Client: The target is a eukaryotic ribosomal protein eL8/eL30/eS12/Gadd45 domain-containing protein: MTEEVNPKAYPLAEQALTSKIMTLIQQAVNYKQLRRGANEATKTLNRGLSEFIVMAADAEPIEIILHLPLLCEDKNVPYVFVRSKQALGRACGVSRPIVACSVTIDEGSQLKSQIVSIQQEIERLLV

The starting antibody Fv is: VH: QVQLVQSGAEVKKPGASVKVSCKASGYTFEKYSLHWVRQAPGQGLEWMGYILPIYDLAKYNEKFKGKATMTSDTSASTAYMELSSLRSDDTAVYYCARRVLRSGAYDYWGQGTTVTVSS VL: DIVMTQSPSTLSASVGDRVTITCKASQSLGTKVAWYQQKPGKAPKLLISDASSLESGVPSRFSGSGSGTEFTLTISSLQPDDFATYFCQQGKISRATFGQGTKLEIK

Predicted complex (target, then binder):
């Protein structure tokens, strides 16, 4: 049996990168460097405040978040899909599913080296 | 090896249309934006827009809305740009180019397609 | 639009010379600048991305520097193959804009 992932959910993080992303998101919540939801992600992109965007591949319909990849292309911001909106919600510190979130820029952040590492891993997925 | 191969030169009369093709190989075509850049004789480079085939979406420089139409055929790994209602000032070399995600640079370019509009 | 202003427009130099081309942006780009070489009848060739990252296969005599609003391309010792037109490009947003070009001519 094969698990189907929407082909529009590109690039998709494999299990190791997903775990790394979810851990960083949990830390970003504590550092107030996380914005939850597609609307908040859009705002951070338009304002130039986003380090990278994480989306859920099981968003239904996925079209509700596909403006985010285009905005990321526009703003030259890395973006990646993870498999589960439920898991993303838990990483964001809420009990509801989250279909998209933004890790935000904070000058002097203690998370900077981890953010850069994830950005580099996302870039490798795209080449 | 990434490669972008464009259709051959075109000579057209004013008022005609032309469709330039850009065939991609060596990468997953539908998952990357492909950009169009023109260069008029003796001039610099001017961004026209892009197509992102996986979403079937294009974005245009406002200057070229109504002039250019960007489409793609993912089964053929080919992007197209159609220029309508050609005028003499549409004479240029038209390039397709692939954008590098993080840096915003164009790492692979087609060889260019010269479109000449003359009466 | 983010305006990219190159200087000089034309540069005359001899083989072996060190040359510097400057590009100024109308707003801060961080490091999101690329440099291209273009020879007559050919497509642009990417030399430098992200202000200073040398592209694979580009000779080490090419280097880039700068951040914010001012960027430079340096050729440390000109070779005959380097006589061409050079463009800078901002990559901060998908709506790319290019400098007007610098034609590097043999003296």
């Amino acid at each position: 049996m094969t698990e189907e992932v929407n082909p529009k959910a590109y690039p998709l993080a494999e299990q190791a990168l997903t775990s790394k992303i979810m851990t960083l998101i949990q830390q970003a919540v504590n550092y107030k460097q996380l914005r939850r939801g597609a609307n908040e992600a859009t705002k951070t992109l338009n304002r130039g405040l986003s380090e990278f965007i994480v989306m859920a591949a099981d968003a239904e319909p996925i079209e509700i978040i596909l403006h985010l990849p285009l905005l990321c292309e526009d703003k030259n911001v890395p973006y990646v899909f993870v498999r589960s909106k439920q898991a993303l919600g838990r990483a964001c510190g809420v009990s509801r599913p989250i279909v998209a979130c933004s890790v935000t820029i904070d000058e002097g952040s203690q998370l900077k080296s981890q953010i850069v590492s994830i950005q580099q891993e996302i870039e490798r997925l795209l080449v | 090896q990434v490669q972008l191969v464009q259709s051959g030169a075109e000579v057209k009369k004013p008022g005609a249309s032309v469709k330039v093709s850009c065939k991609a190989s060596g990468y997953t075509f539908e998952k990357y934006s492909l950009h169009w850049v023109r260069q008029a004789p003796g001039q610099g480079l001017e961004w026209m827009g892009y197509i992102l085939p996986i979403y079937d979406l294009a974005k245009y420089n406002e200057k070229f809305k109504g002039k250019a139409t960007m489409t793609s055929d993912t089964s053929a790994s080919t992007a197209y740009m159609e220029l309508s209602s050609l005028r003499s000032d549409d004479t240029a070399v038209y390039y397709c180019a692939r954008r590098v995600l993080r840096s915003g640079a164009y790492d692979y370019w087609g060889q260019g397609t010269t479109v000449t509009v003359s009466s | 639009d983010i305006v990219m202003t190159q200087s000089p427009s034309t540069l005359s130099a001899s083989v072996g010379d060190r040359v510097t081309i400057t590009c100024k942006a109308s707003q801060s780009l961080g490091t999101k600048v690329a440099w291209y070489q273009q020879k007559p009848g050919k497509a642009p060739k990417l030399l430098i991305s992200d202000a200073s990252s040398l592209e694979s296969g580009v000779p080490s005599r090419f280097s880039g520097s700068g951040s914010g609003t001012e960027f430079t391309l340096t050729i440390s010792s000109l070779q005959p193959d380097d006589f061409a037109t050079y463009f800078c490009q901002q990559g901060k947003i998908s709506r790319a804009t290019f400098g007007q070009g610098t034609k590097l001519e043999i003296k």

Consultant: All structures and outcomes here are computed predictions, and none comes from a measurement.

Client: Numbering sequentially along each chain, with H: for heavy, L: for light and no prefix for the target, what does H:G104R in CDR-H3 do?

Consultant: Predicted affinity increases. Glycine only grazes N76, whereas arginine lies against E73 and N76 and hydrogen-bonds to the E73 backbone, probably filling unused space. The mutation is kept.

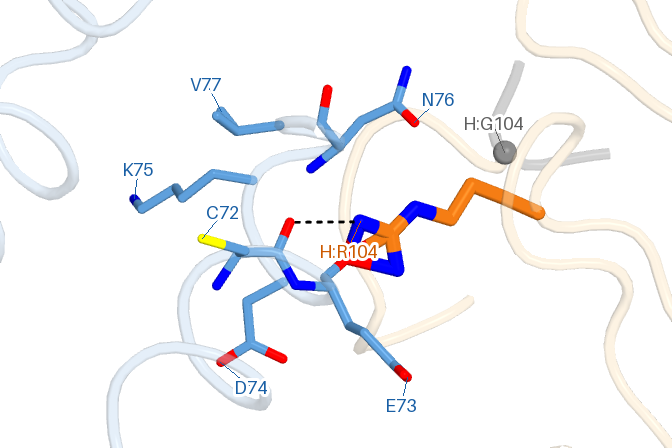
H:G104R near E73 and N76, with the old side chain gray, the new one orange and target residues blue. These views use one predicted model apiece and draw its polar contacts as dashes; the text follows the consensus of the predictions, so the two can differ.

Client: What about adding H:S33R in CDR-H1?

Consultant: This variant is predicted to bind more tightly and becomes the best design so far. Serine hardly reaches E73, but the long, positive arginine forms a salt bridge with it and a hydrogen bond to Y79. That seems to outweigh the contacts H:R102 loses with E123.

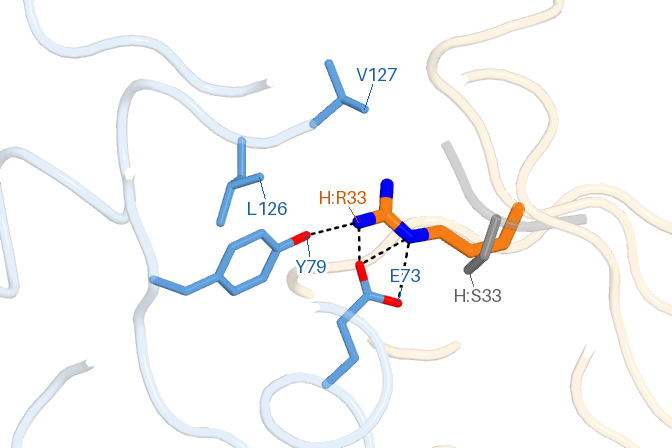
H:S33R with target E73 and Y79.

Client: And H:R33K together with H:R102Y in CDR-H3?

Consultant: Predicted affinity is far lower, so both are dropped. Lysine keeps the E73 salt bridge but loses the packing there and the bond to Y79. Tyrosine rests against R124, whereas H:R102 skims E123 and V127. The pose also shifts, and neither mutation can be blamed alone.

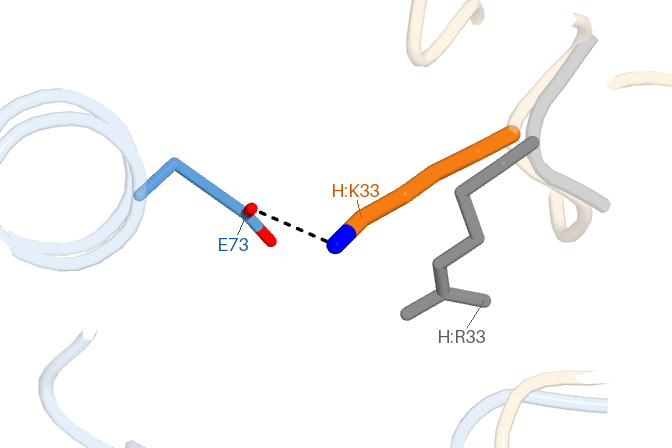
H:R33K beside target E73, with the old binder laid onto the new pose.

Client: How does L:I93T in CDR-L3 fare?

Consultant: It is predicted to be harmless, though it is not adopted. Isoleucine only brushes D74 and threonine makes no lasting contact, so this side chain probably contributes little.

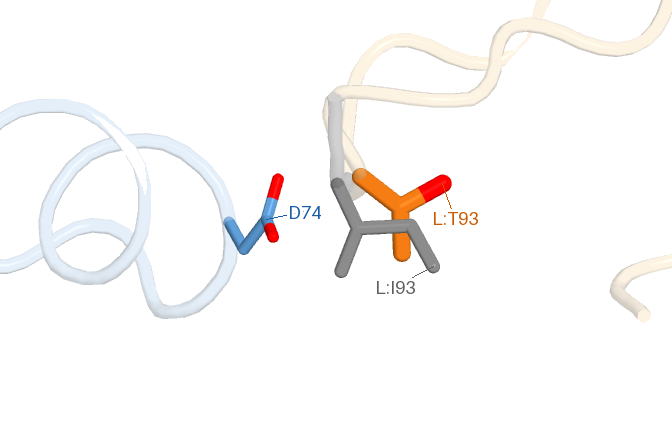
L:I93T near target D74.

Client: What happens with H:I54V in CDR-H2?

Consultant: Predicted affinity is about the same. Both branched side chains sit against Y10, suggesting that the extra carbon is dispensable. The design keeps isoleucine.

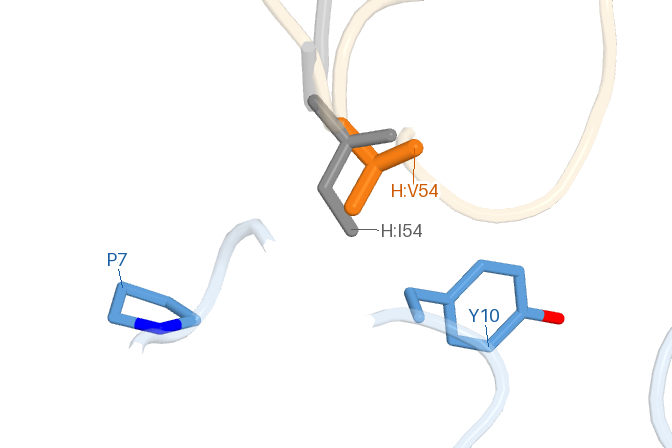
H:I54V with target P7 and Y10.

Client: And its neighbor, H:Y55F?

Consultant: That variant is predicted to bind more weakly, so tyrosine stays. Phenylalanine still meets L66 and P69 but loses contact with Y10 and L70. Without the hydroxyl it cannot make tyrosine's hydrogen bond to the Y10 backbone, which may hold the ring in place.

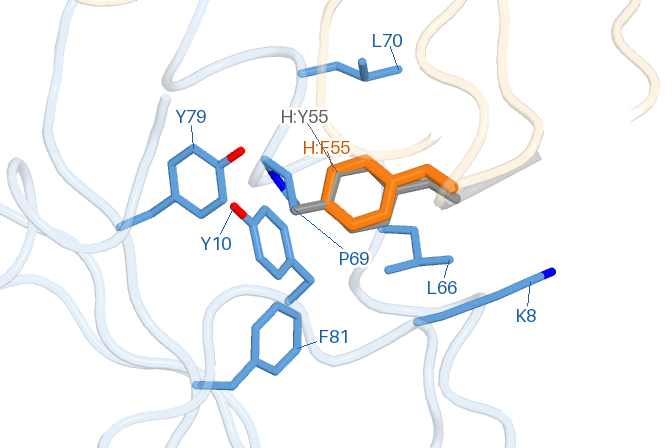
H:Y55F among target Y10, L66, P69 and L70.

Client: What does H:Y32H in CDR-H1 do?

Consultant: It ranks level with the best design so far and is not taken up. Either ring leans on V127, so the smaller one appears sufficient.

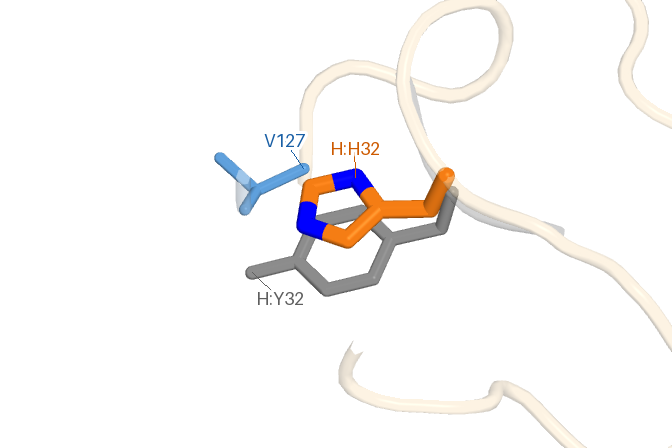
H:Y32H beside target V127.

Client: Suppose H:E30I, H:Y32H, H:R102K and L:I93T come together?

Consultant: Predicted affinity is higher, and all four carry forward. In CDR-H1, H:I30 lightly touches Y10, where glutamate has no stable contact. H:K102 settles against E123, which arginine only skims, while H:H32 and L:T93 preserve the earlier contacts. Nearby, H:Y50 and H:L52 engage the helix bearing L70 and E73 more fully. No single mutation can take the credit.

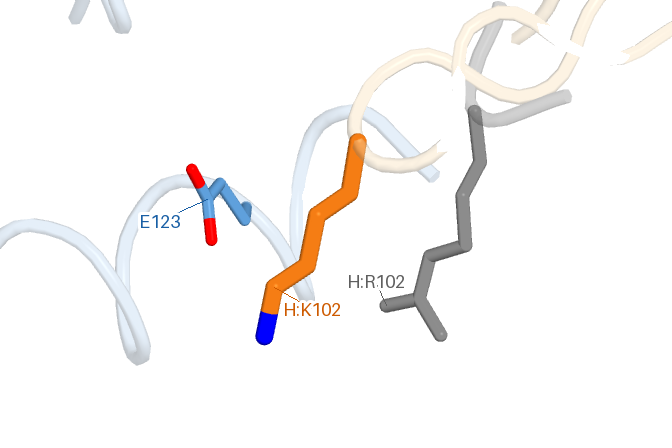
H:R102K beside target E123.

Client: What if H:R33S restores the original serine?

Consultant: Predicted affinity decreases sharply, so arginine stays. Serine loses the salt bridge to E73 and offers nothing in its place. H:R99 picks up a bridge to that glutamate, but apparently cannot compensate.

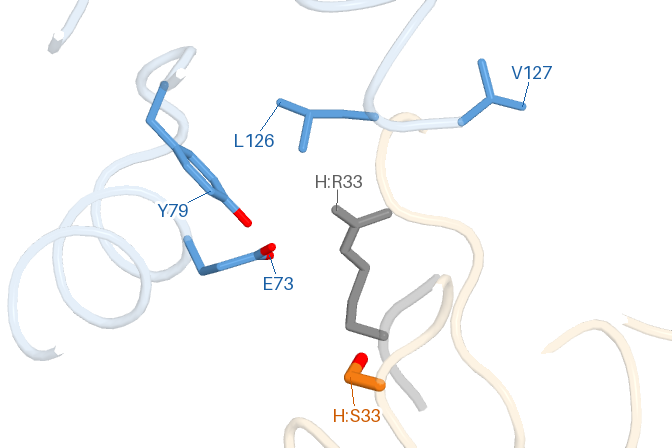
H:R33S with target E73 and Y79.

Client: And H:K102S?

Consultant: It ranks far worse and is discarded. Lysine lies along E123, while serine scarcely reaches E123 or V127, and H:Y50 also loses contacts. A long, positive side chain probably suits this acidic spot, although no salt bridge is modelled for the lysine.

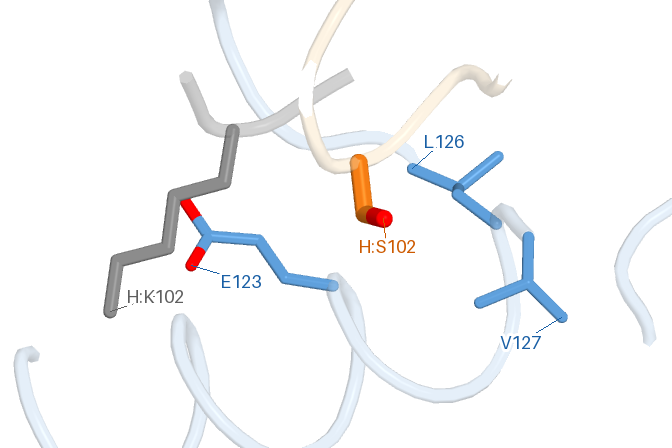
H:K102S near target E123 and V127.

Client: How does H:I54V behave in the present design?

Consultant: Here it is predicted to be helpful, and it is kept. Valine contacts Y10 just as isoleucine does, so the contacts do not explain why a previously neutral mutation now helps.

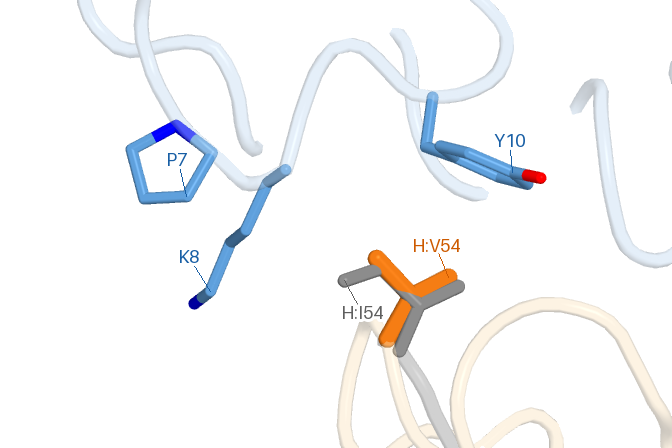
H:I54V with target P7, K8 and Y10.

Client: What about H:L57I, also in CDR-H2?

Consultant: Predicted affinity is lower, and leucine remains. Both isomers touch L66 and L70, though elsewhere H:R104 loses its packing against N76. Branching closer to the backbone may fit this hydrophobic patch less well, but the local contacts show no difference.

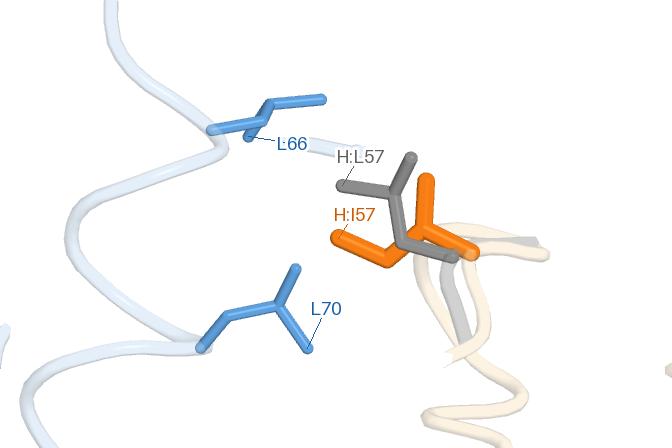
H:L57I against target L66 and L70.

Client: What comes of combining H:Y50D, H:L52A, H:V54L and H:L57I across that loop?

Consultant: The variant is predicted to bind far more weakly and is set aside. Aspartate loses tyrosine's packing and its hydrogen bonds to D74 and the L70 backbone, and it brings negative charge toward an acidic surface. Alanine retains only a trace of leucine's contact with P69, L70 and E73. H:L54 meets K8 instead of Y10, and H:I57 lets go of L66. Poorer coverage of the helix is a likely cause, but the individual effects cannot be separated.

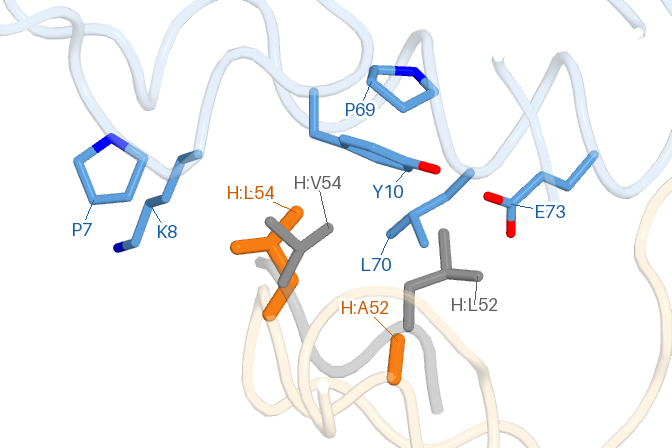
H:V54L and H:L52A with target K8, Y10, P69, L70 and E73.

Client: And L:S94K in CDR-L3?

Consultant: It is predicted to be very harmful, so serine stays. Serine sits against D74 and hydrogen-bonds to it. Lysine finds no stable partner despite its complementary charge, and H:Y50 loses its own bond to D74. The site seems to call for a small polar group.

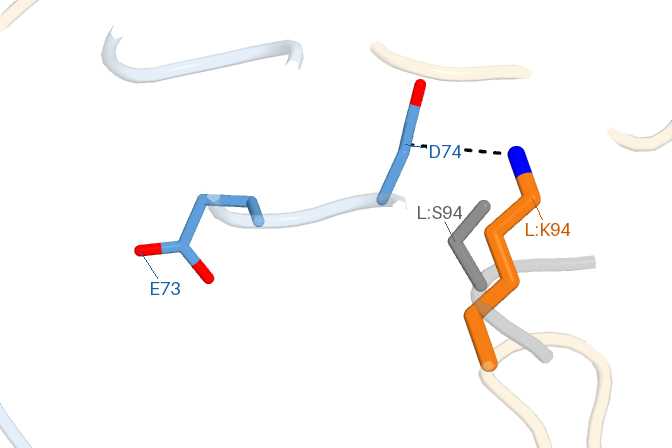
L:S94K near target E73 and D74.

Client: What about H:R104G paired with L:G91A in CDR-L3?

Consultant: The pair ranks better and becomes the best design so far. Glycine gives up arginine's bond to the E73 backbone and most of its contact with N76. However, H:R99 now bonds to that backbone, and the backbone of L:A91 bonds to N76, where L:G91 has no steady contact. H:K31 also gains a backbone bond with V127. Other residues may be taking over arginine's job, but neither mutation is isolated here.

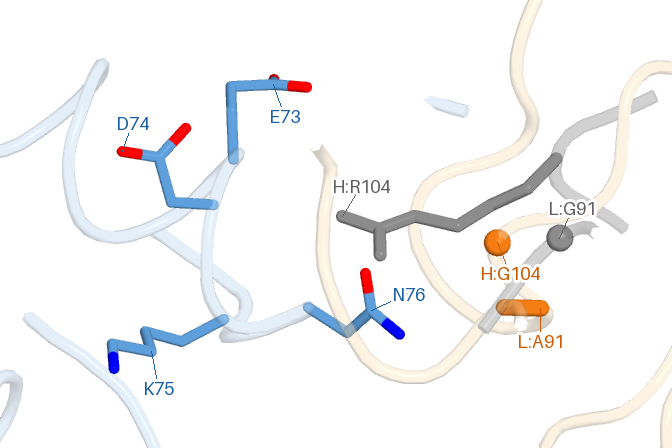
H:R104G and L:G91A with target E73 and N76.

Client: What does H:G104Y do from there?

Consultant: Predicted affinity decreases steeply, and glycine is retained. Tyrosine turns a glancing contact with N76 into close packing and bonds to the E73 and N76 backbones, but H:K31 and H:R33 lose their bonds to V127. Since arginine is favorable here in the starting design, bulk alone is an unlikely explanation. A rigid ring may disturb this particular arrangement of loops.

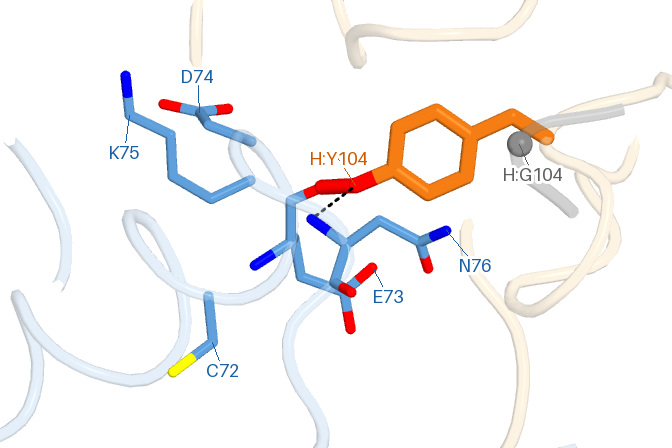
H:G104Y with target E73 and N76.

Client: Which design is best overall?

Consultant: The one carrying H:E30I, H:Y32H, H:S33R, H:I54V, H:R102K, L:G91A and L:I93T. It has a confidently modelled interface and is predicted to bind far more tightly than the start: VH: QVQLVQSGAEVKKPGASVKVSCKASGYTFIKHRLHWVRQAPGQGLEWMGYILPVYDLAKYNEKFKGKATMTSDTSASTAYMELSSLRSDDTAVYYCARRVLKSGAYDYWGQGTTVTVSS VL: DIVMTQSPSTLSASVGDRVTITCKASQSLGTKVAWYQQKPGKAPKLLISDASSLESGVPSRFSGSGSGTEFTLTISSLQPDDFATYFCQQAKTSRATFGQGTKLEIK

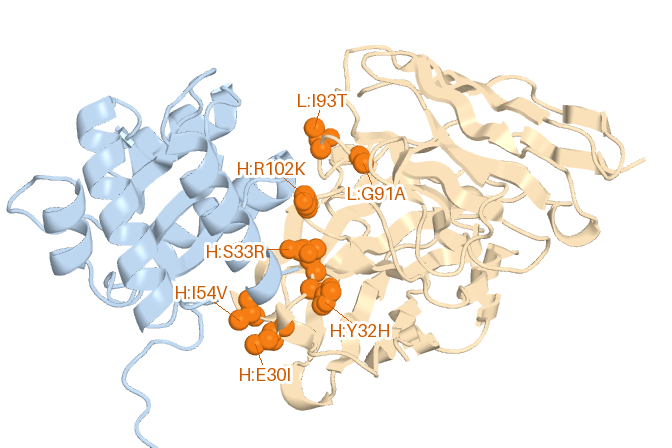
The whole final complex, with the target pale blue, the binder pale orange and side chains that differ from the start as orange spheres.

Client: So what does this target want from a binder?

Consultant: Around the acidic E73 and D74, the predictions favor well-placed positive charges and hydrogen-bond donors. Arginine at H:33 pairs with E73, while a small serine at L:94 joins H:Y50 and H:K59 at D74. Near E123, they favor a long, positive residue such as lysine at H:102.

The hydrophobic patch of L66, P69 and L70 is best served by leucines at H:52 and H:57 and tyrosines at H:50 and H:55, whose hydroxyls also reach the target's backbone. Valine at H:54 suffices against Y10. Hydrogen bonds to N76 and V127 complete the interface, with glycine at H:104 favored alongside alanine at L:91. H:32 and L:93 tolerate the alternatives tried.

The predictions argue against serine at H:33 or H:102, phenylalanine at H:55, isoleucine at H:57, lysine at L:94 and tyrosine at H:104. They also favor judging each mutation in its current surroundings, because new contacts at one position can cost others across the interface.